User: How can an antibody cover a patch of hydrophobic side chains while also satisfying the charged lysines beside it? That is the problem at this site on a DUF2922 domain-containing protein from Acetobacterium.

Target: MAANTILQLTFKRSDLKTTTMSITNPKPGLTVDAVNTAMAGIIAKNIFAPDGMDLISKAKAELVVTDTTSFSMS

Starting antibody Fv: VH: EVKLLESGGGLVQPGGSLKLSCAASGFSIDDEIMNWVRQAPGKGLEWIGEINNLINWKNYTPSLKDKFIISRDNAKNTLYLQMIKVRSEDTALYYCVRERYTPFDFDSWGQGTLVTVSA VL: QAVVTQESALTTSPGETVTLTCRSSTGASVARYLVNWVQEKPDHLFTGLIGGKLNRIPGVPARFSGSLIGDKAALTITGAQTEDEAIYFCALESLSFTVFGGGTKLTVL

Co-folded model of the target and the binder:
Amino acid sequence: MAANTILQLTFKRSDLKTTTMSITNPKPGLTVDAVNTAMAGIIAKNIFAPDGMDLISKAKAELVVTDTTSFSMS
Amino acid sequence: EVKLLESGGGLVQPGGSLKLSCAASGFSIDDEIMNWVRQAPGKGLEWIGEINNLINWKNYTPSLKDKFIISRDNAKNTLYLQMIKVRSEDTALYYCVRERYTPFDFDSWGQGTLVTVSA
Amino acid sequence: QAVVTQESALTTSPGETVTLTCRSSTGASVARYLVNWVQEKPDHLFTGLIGGKLNRIPGVPARFSGSLIGDKAALTITGAQTEDEAIYFCALESLSFTVFGGGTKLTVL
Repeated sequence: MAANTILQLTFKRSDLKTTTMSITNPKPGLTVDAVNTAMAGIIAKNIFAPDGMDLISKAKAELVVTDTTSFSMS
Repeated sequence: EVKLLESGGGLVQPGGSLKLSCAASGFSIDDEIMNWVRQAPGKGLEWIGEINNLINWKNYTPSLKDKFIISRDNAKNTLYLQMIKVRSEDTALYYCVRERYTPFDFDSWGQGTLVTVSA
Repeated sequence: QAVVTQESALTTSPGETVTLTCRSSTGASVARYLVNWVQEKPDHLFTGLIGGKLNRIPGVPARFSGSLIGDKAALTITGAQTEDEAIYFCALESLSFTVFGGGTKLTVL
């Protein structure tokens, strides 16, 4: 169940494109404040952005839930 | 006073598994970045990985990614390192290290717990 | 994976100023990393000295300072004392990894 939940953090890059990081098994009961603080720290810590571009601002954060229904085959 | 106490080290055979603990006091691990670092006999320091506890974001040294699992129990204020299919080169002192989320410093180190892998 | 290079050993005397350096083997400027400095004393006693914003960690003596000099990070001990004899590691931290240098053994004679 929890394995089907992903926190996606999207940042704006210095080249004006976006990059998305995916966190599996995110913390239950995430608050907006916790997500904002984490994203601010990632921006502040990111001296080497993915592909050499700096992260400059927060674009969005999403909690993505995927439900899988299995059908028994006989 | 900030304290980190590692435990759970010991003798383990190659291919075995072991779960290390780091009990934290004086702060909440939920608010910080927690790191595992090891030192093999006669060697320097090797960063194993980290967990950003704000969002449960984990990162590992690429070569160690499938050998170690970092987790925590916020109710016990305890960090864990699960070691999988250990090999002789995993013999080391294992340290739990706090990295304050701001200003990103490795300010507090535990005493280490010794893991010995021998046949 | 980057290799972080430090002097293997340095010798100084009480009262002297000594500078330890840290660089990336990839040629990338260390200004693109968060750089930490950590002291190891005998019995595997680790103490953080300088944090990623070149901040002196609370409780660390004022004689320790961190800086960036050219393409290197530097730890300077102004007025070395005999108790500063130790191994000093730098750590280069990026978004998703940290790499420690090999450590510099400082002898104070």

Reply: Nonpolar surfaces need matching shapes, and a lysine that loses water needs polar partners. The structures and outcomes discussed here are computed, so they are plausible but unmeasured. Numbering is sequential along each chain. H: and L: mark the binder's heavy and light chains, and target residues have no prefix. Each candidate is compared with the template, the best design so far.

User: H:Leu54, in CDR-H2, rests against Thr37 and Ala38 on the target's helix. What does H:L54Y do?

Reply: It is predicted to bind worse. No reliable pose emerges, but an aromatic ring may be too bulky against this helix.

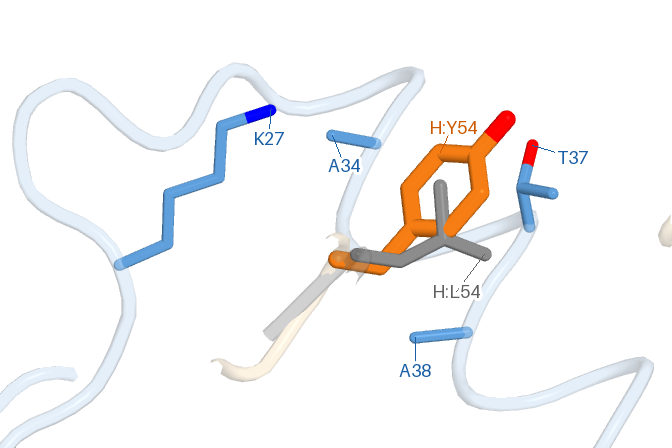
H:L54Y is shown with Lys27, Ala34, Thr37 and Ala38, with the old side chain gray, the new one orange and target residues blue. Each close-up shows one of several predicted models, with close polar atoms joined by dashes; some don't hold up in repeat predictions, and the text doesn't count them.

User: What about H:I55F/L:Y33M? H:Ile55 contacts Leu7, Ile23 and Ala38, while L:Tyr33 grazes Ile47 and Phe48.

Reply: Predicted binding is much weaker, and the binder's placement is uncertain. Phenylalanine may fit poorly in isoleucine's hydrophobic niche, though either mutation could be responsible.

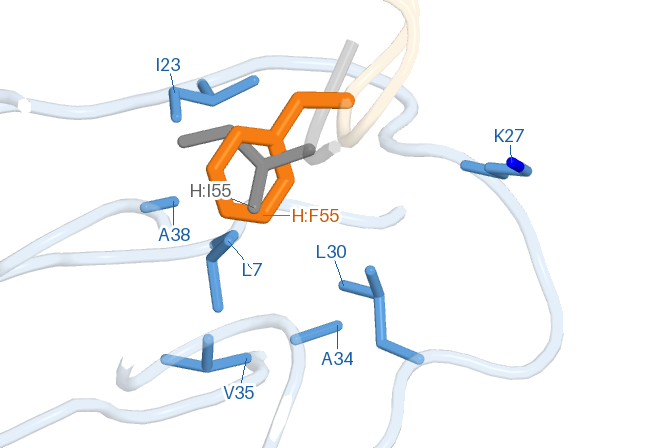
H:I55F appears among target residues including Leu7, Ile23 and Ala38.

User: H:Asn52 has no steady contact, and L:Ser94 just reaches Lys45. How does H:N52E/L:S94T fare?

Reply: Predicted binding is essentially unchanged, so the template stays. The glutamate brushes Ala38 and the threonine Lys45. H:Ile55 gains contact with Leu30 and a backbone hydrogen bond to Lys27, but H:Tyr101 loses its packing against Ala38 and H:Arg72 approaches the like-charged Lys27. These shifts may cancel.

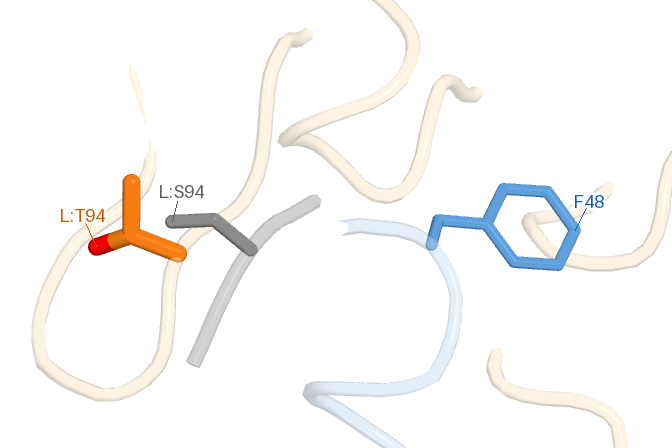
L:S94T is drawn with target Phe48.

User: Suppose H:L54E replaces the leucine lying against Thr37 and Ala38?

Reply: The predicted effect is negative. Glutamate only skims Lys27, Leu30 and Ala34, forming no salt bridge. H:Tyr101 loses its packing against Ala38, although L:Leu95 picks up Met21. Leucine's nonpolar shape probably suits this helix face better.

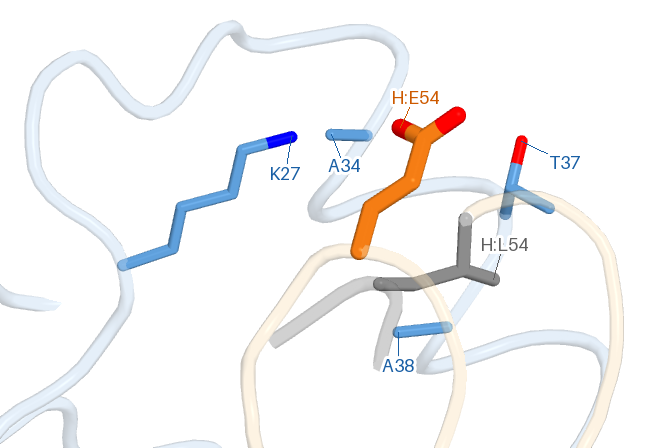
H:L54E is shown with target Lys27, Ala34, Thr37 and Ala38.

User: H:Asn53 has only a glancing contact with Lys27. What happens with H:N53G?

Reply: This candidate is predicted to bind better and becomes the template. Glycine has the same faint contact, so contacts do not explain the gain. Its backbone freedom may let CDR-H2 turn with less strain.

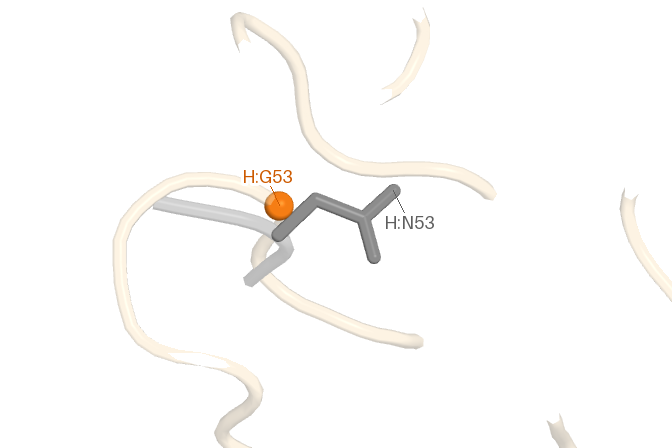
H:N53G is shown with no target residue near enough to draw.

User: Consider H:E32Y/H:N56G/H:W57M/H:Y101P. H:Glu32 has no steady partner. H:Asn56 hydrogen-bonds to the Asn25 backbone and contacts Pro26 and Lys27. H:Trp57 covers Met21, Ile23 and Ile42. H:Tyr101 lies along Thr37, Ala38 and Gly41, hydrogen-bonding to the Ala38 backbone.

Reply: Predicted binding is improved, and all four carry forward. Methionine retains Ile23 and Ile42, glycine grazes Ile23 and Lys27, and the new tyrosine and proline make no stable contact. H:Asp30 loses its Lys27 salt bridge, and H:Ile55 its packing against Ile23. These losses leave the gain unexplained. Flexible methionine or reshaped loops may fit more comfortably, but no single mutation can be credited.

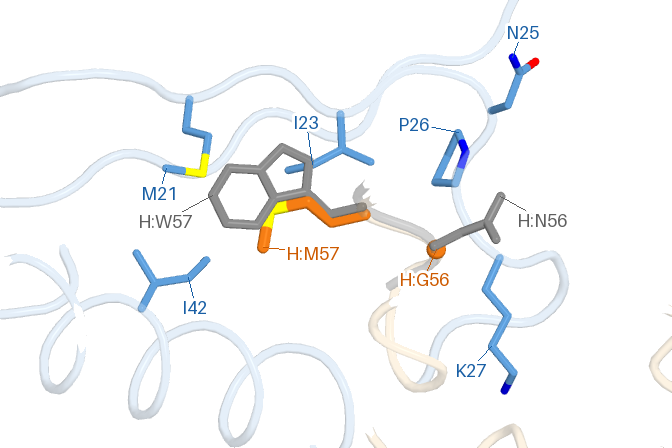
H:W57M/H:N56G appears with target Met21, Ile23, Asn25, Pro26, Lys27 and Ile42.

User: And H:I33L/H:G53I/L:S94R/L:L95P? H:Ile33 and L:Ser94 brush Lys45, H:Gly53 brushes Lys27, and L:Leu95 sits against Met21, Ile42 and Lys45.

Reply: Predicted binding is sharply reduced, with no dependable pose. Losing glycine or introducing proline could distort the loops, though the causes cannot be separated.

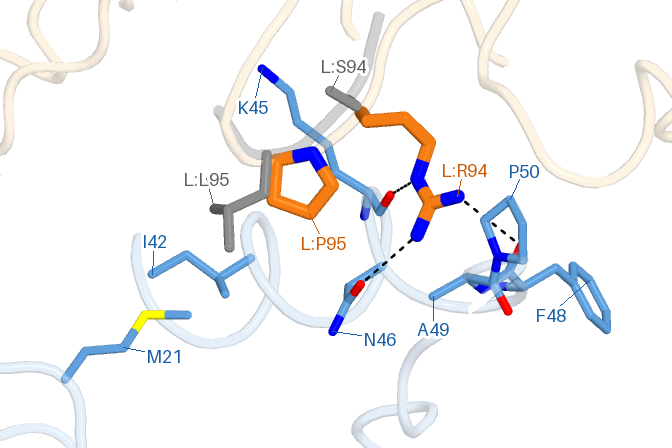
L:L95P/L:S94R is drawn with target residues including Met21, Ile42 and Lys45.

User: H:Asp30 leans on Lys27, which H:Gly53 scarcely reaches. What follows from H:D30A/H:G53Y?

Reply: The pair is computed to be strongly unfavorable, and its contacts are uncertain. This fits a preference for glycine in the loop, but removing the aspartate could also matter.

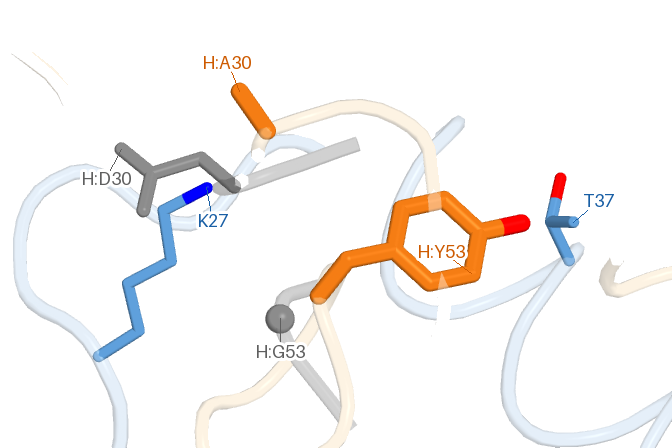
H:G53Y/H:D30A is shown with target Lys27 and Thr37.

User: H:Phe104 contacts Gly41, Ala44 and Lys45, and L:Glu93 lies against Lys45 in a salt bridge. What about H:F104L/L:E93D?

Reply: Predicted binding is stronger, and both mutations join the template. Leucine contacts just Lys45, aspartate keeps the packing and salt bridge, and L:Leu34 gains Ala44. Together, the smaller side chains may let the loops settle around the lysine while preserving charge pairing.

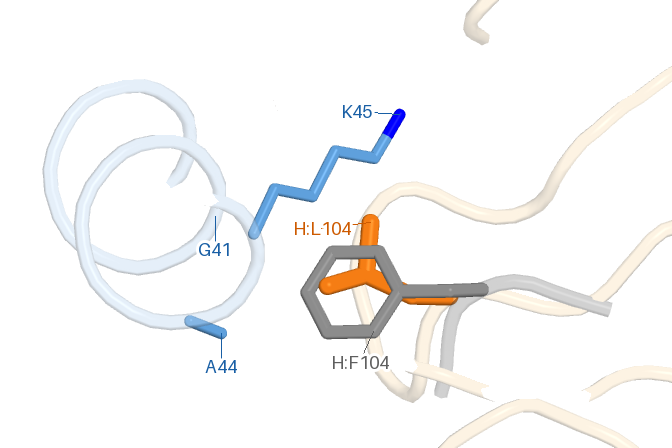
H:F104L appears with target Gly41, Ala44 and Lys45.

User: How does H:D30T/H:I55V/H:P101S/H:L104F compare? H:Ile55 now nestles among Leu7, Leu30, Val35 and Ala38, with a backbone hydrogen bond to Lys27. H:Asp30 contacts Lys27, H:Pro101 grazes Thr37, and H:Leu104 meets Lys45.

Reply: It is predicted to bind far worse, without a trustworthy pose. Valine may underfill the hydrophobic niche, among several possible causes.

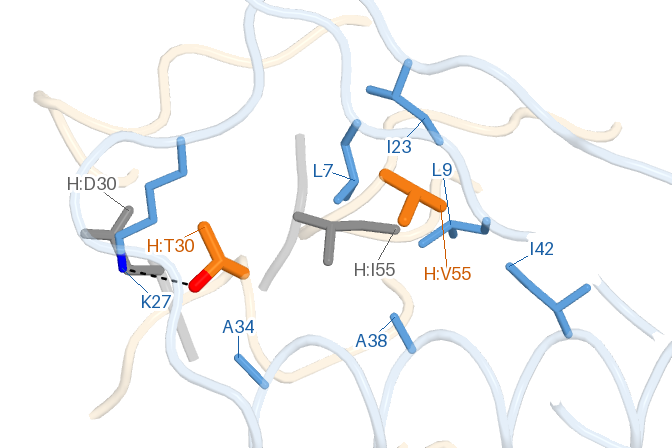
H:I55V/H:D30T is drawn with target residues including Leu7, Lys27 and Ala38.

User: H:Ile33 only skims Lys45. What does H:I33A change?

Reply: Predicted binding is reduced. Alanine has no steady target contact, although H:Asp30 regains its Lys27 salt bridge. The contacts explain little, but isoleucine may support the neighboring loops.

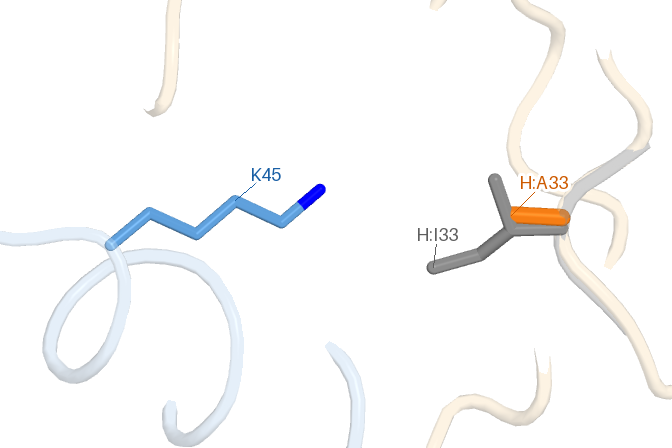
H:I33A is shown with target Lys45.

User: Take H:I33L/H:E50L/H:T102L/H:L104N. H:Ile33 brushes Lys45, H:Glu50 forms a salt bridge with it, and H:Leu104 rests against it. H:Thr102 grazes Thr37.

Reply: The predicted effect is strongly negative. No clear binding geometry emerges, but taking both a countercharge and a nonpolar neighbor from Lys45 is plausibly costly.

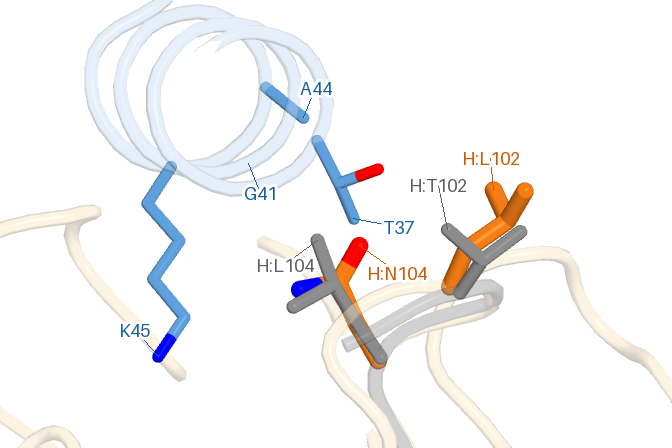
H:L104N/H:T102L is overlaid on the template's pose, with target Thr37, Gly41, Ala44 and Lys45.

User: What of H:L54I/H:I55L/H:L104F/L:S94D? H:Leu54 covers Ala34, Thr37 and Ala38, and H:Ile55 occupies the niche by Leu7. H:Leu104 contacts Lys45, as L:Ser94 does faintly.

Reply: This candidate is predicted to bind much worse, and its placement is unresolved. Leucine and isoleucine branch differently, so exchanging them may spoil a close fit, though the other two mutations could contribute.

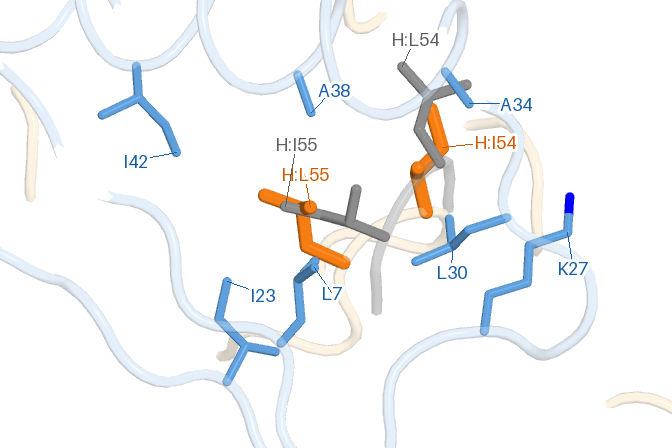
H:I55L/H:L54I appears among target residues including Leu7, Leu30, Ala34 and Ala38.

User: And H:D30N/H:M57I/L:R32M/L:L34Q? H:Asp30 meets Lys27, H:Met57 covers Ile23 and Ile42, L:Arg32 lies against Phe48 and hydrogen-bonds to its backbone, and L:Leu34 contacts Ala44 and Lys45.

Reply: Predicted binding is far weaker. Without a credible pose, reasons are tentative: methionine cannot reproduce arginine's side-chain hydrogen bonding, and glutamine puts polarity into a nonpolar contact.

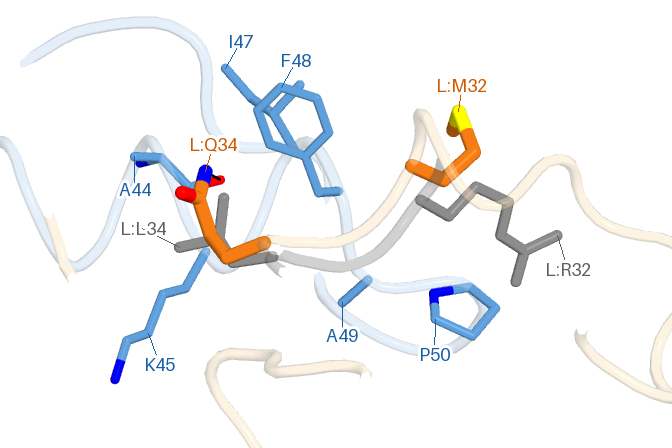
L:R32M/L:L34Q is drawn with target residues including Ala44, Lys45 and Phe48.

User: What does H:I55L/H:T102S/H:L104V/L:D93K do? H:Ile55 fills the niche by Leu7, H:Thr102 skims Thr37, and H:Leu104 and L:Asp93 contact Lys45, the latter with a salt bridge.

Reply: The combination is computed to be highly unfavorable, with no settled pose. The new lysine would probably repel Lys45, and altered hydrophobic packing may add to the cost.

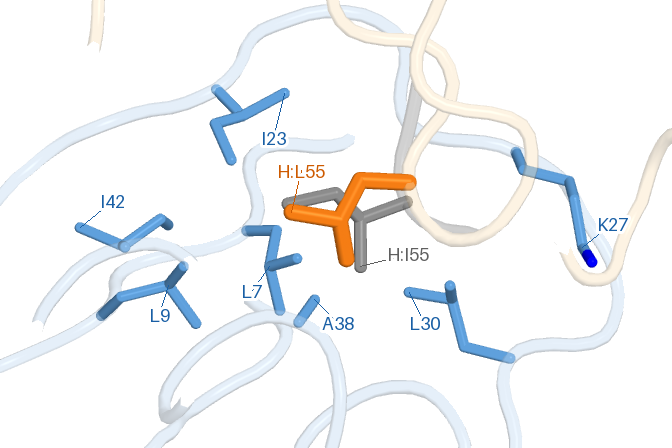
H:I55L is shown among target residues including Leu7, Ile23, Leu30 and Ala38.

User: Which design comes out best overall?

Reply: The template carrying H:E32Y/H:N53G/H:N56G/H:W57M/H:Y101P/H:F104L/L:E93D. It is predicted to bind far better than the starting antibody, with moderate confidence in the modelled interface.

Final sequence: VH: EVKLLESGGGLVQPGGSLKLSCAASGFSIDDYIMNWVRQAPGKGLEWIGEINGLIGMKNYTPSLKDKFIISRDNAKNTLYLQMIKVRSEDTALYYCVRERPTPLDFDSWGQGTLVTVSA VL: QAVVTQESALTTSPGETVTLTCRSSTGASVARYLVNWVQEKPDHLFTGLIGGKLNRIPGVPARFSGSLIGDKAALTITGAQTEDEAIYFCALDSLSFTVFGGGTKLTVL

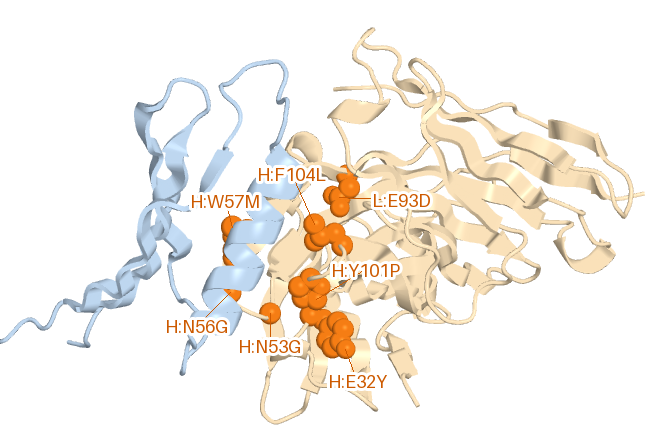
The final complex shows the target in pale blue and the binder in pale orange, with mutated side chains as orange spheres.

User: What does this target want from a binder?

Reply: The predictions favor aliphatic side chains over the hydrophobic patch: H:Leu54 against the helix, H:Ile55 among Leu7, Leu30, Val35 and Ala38, and H:Met57 across Ile23 and Ile42. Within that loop, H:Gly53 is the one gain traced to a single mutation.

They also favor surrounding Lys45. The acids H:Glu50, H:Glu99 and L:Asp93 pair with its charge, while H:Leu104, L:Leu34 and L:Leu95 provide nonpolar packing. Alongside, L:Arg32 hydrogen-bonds to the Phe48 backbone and H:Asp30 contacts Lys27.

The predictions argue against tyrosine or glutamate in place of H:Leu54, and against trimming H:Ile33 to alanine despite its faint contact. Replacing H:Gly53, H:Ile55 or the acids around Lys45 also looks risky, although that evidence comes only from combined mutations. Shape and charge pairing appear to matter more here than adding bulk or contacts.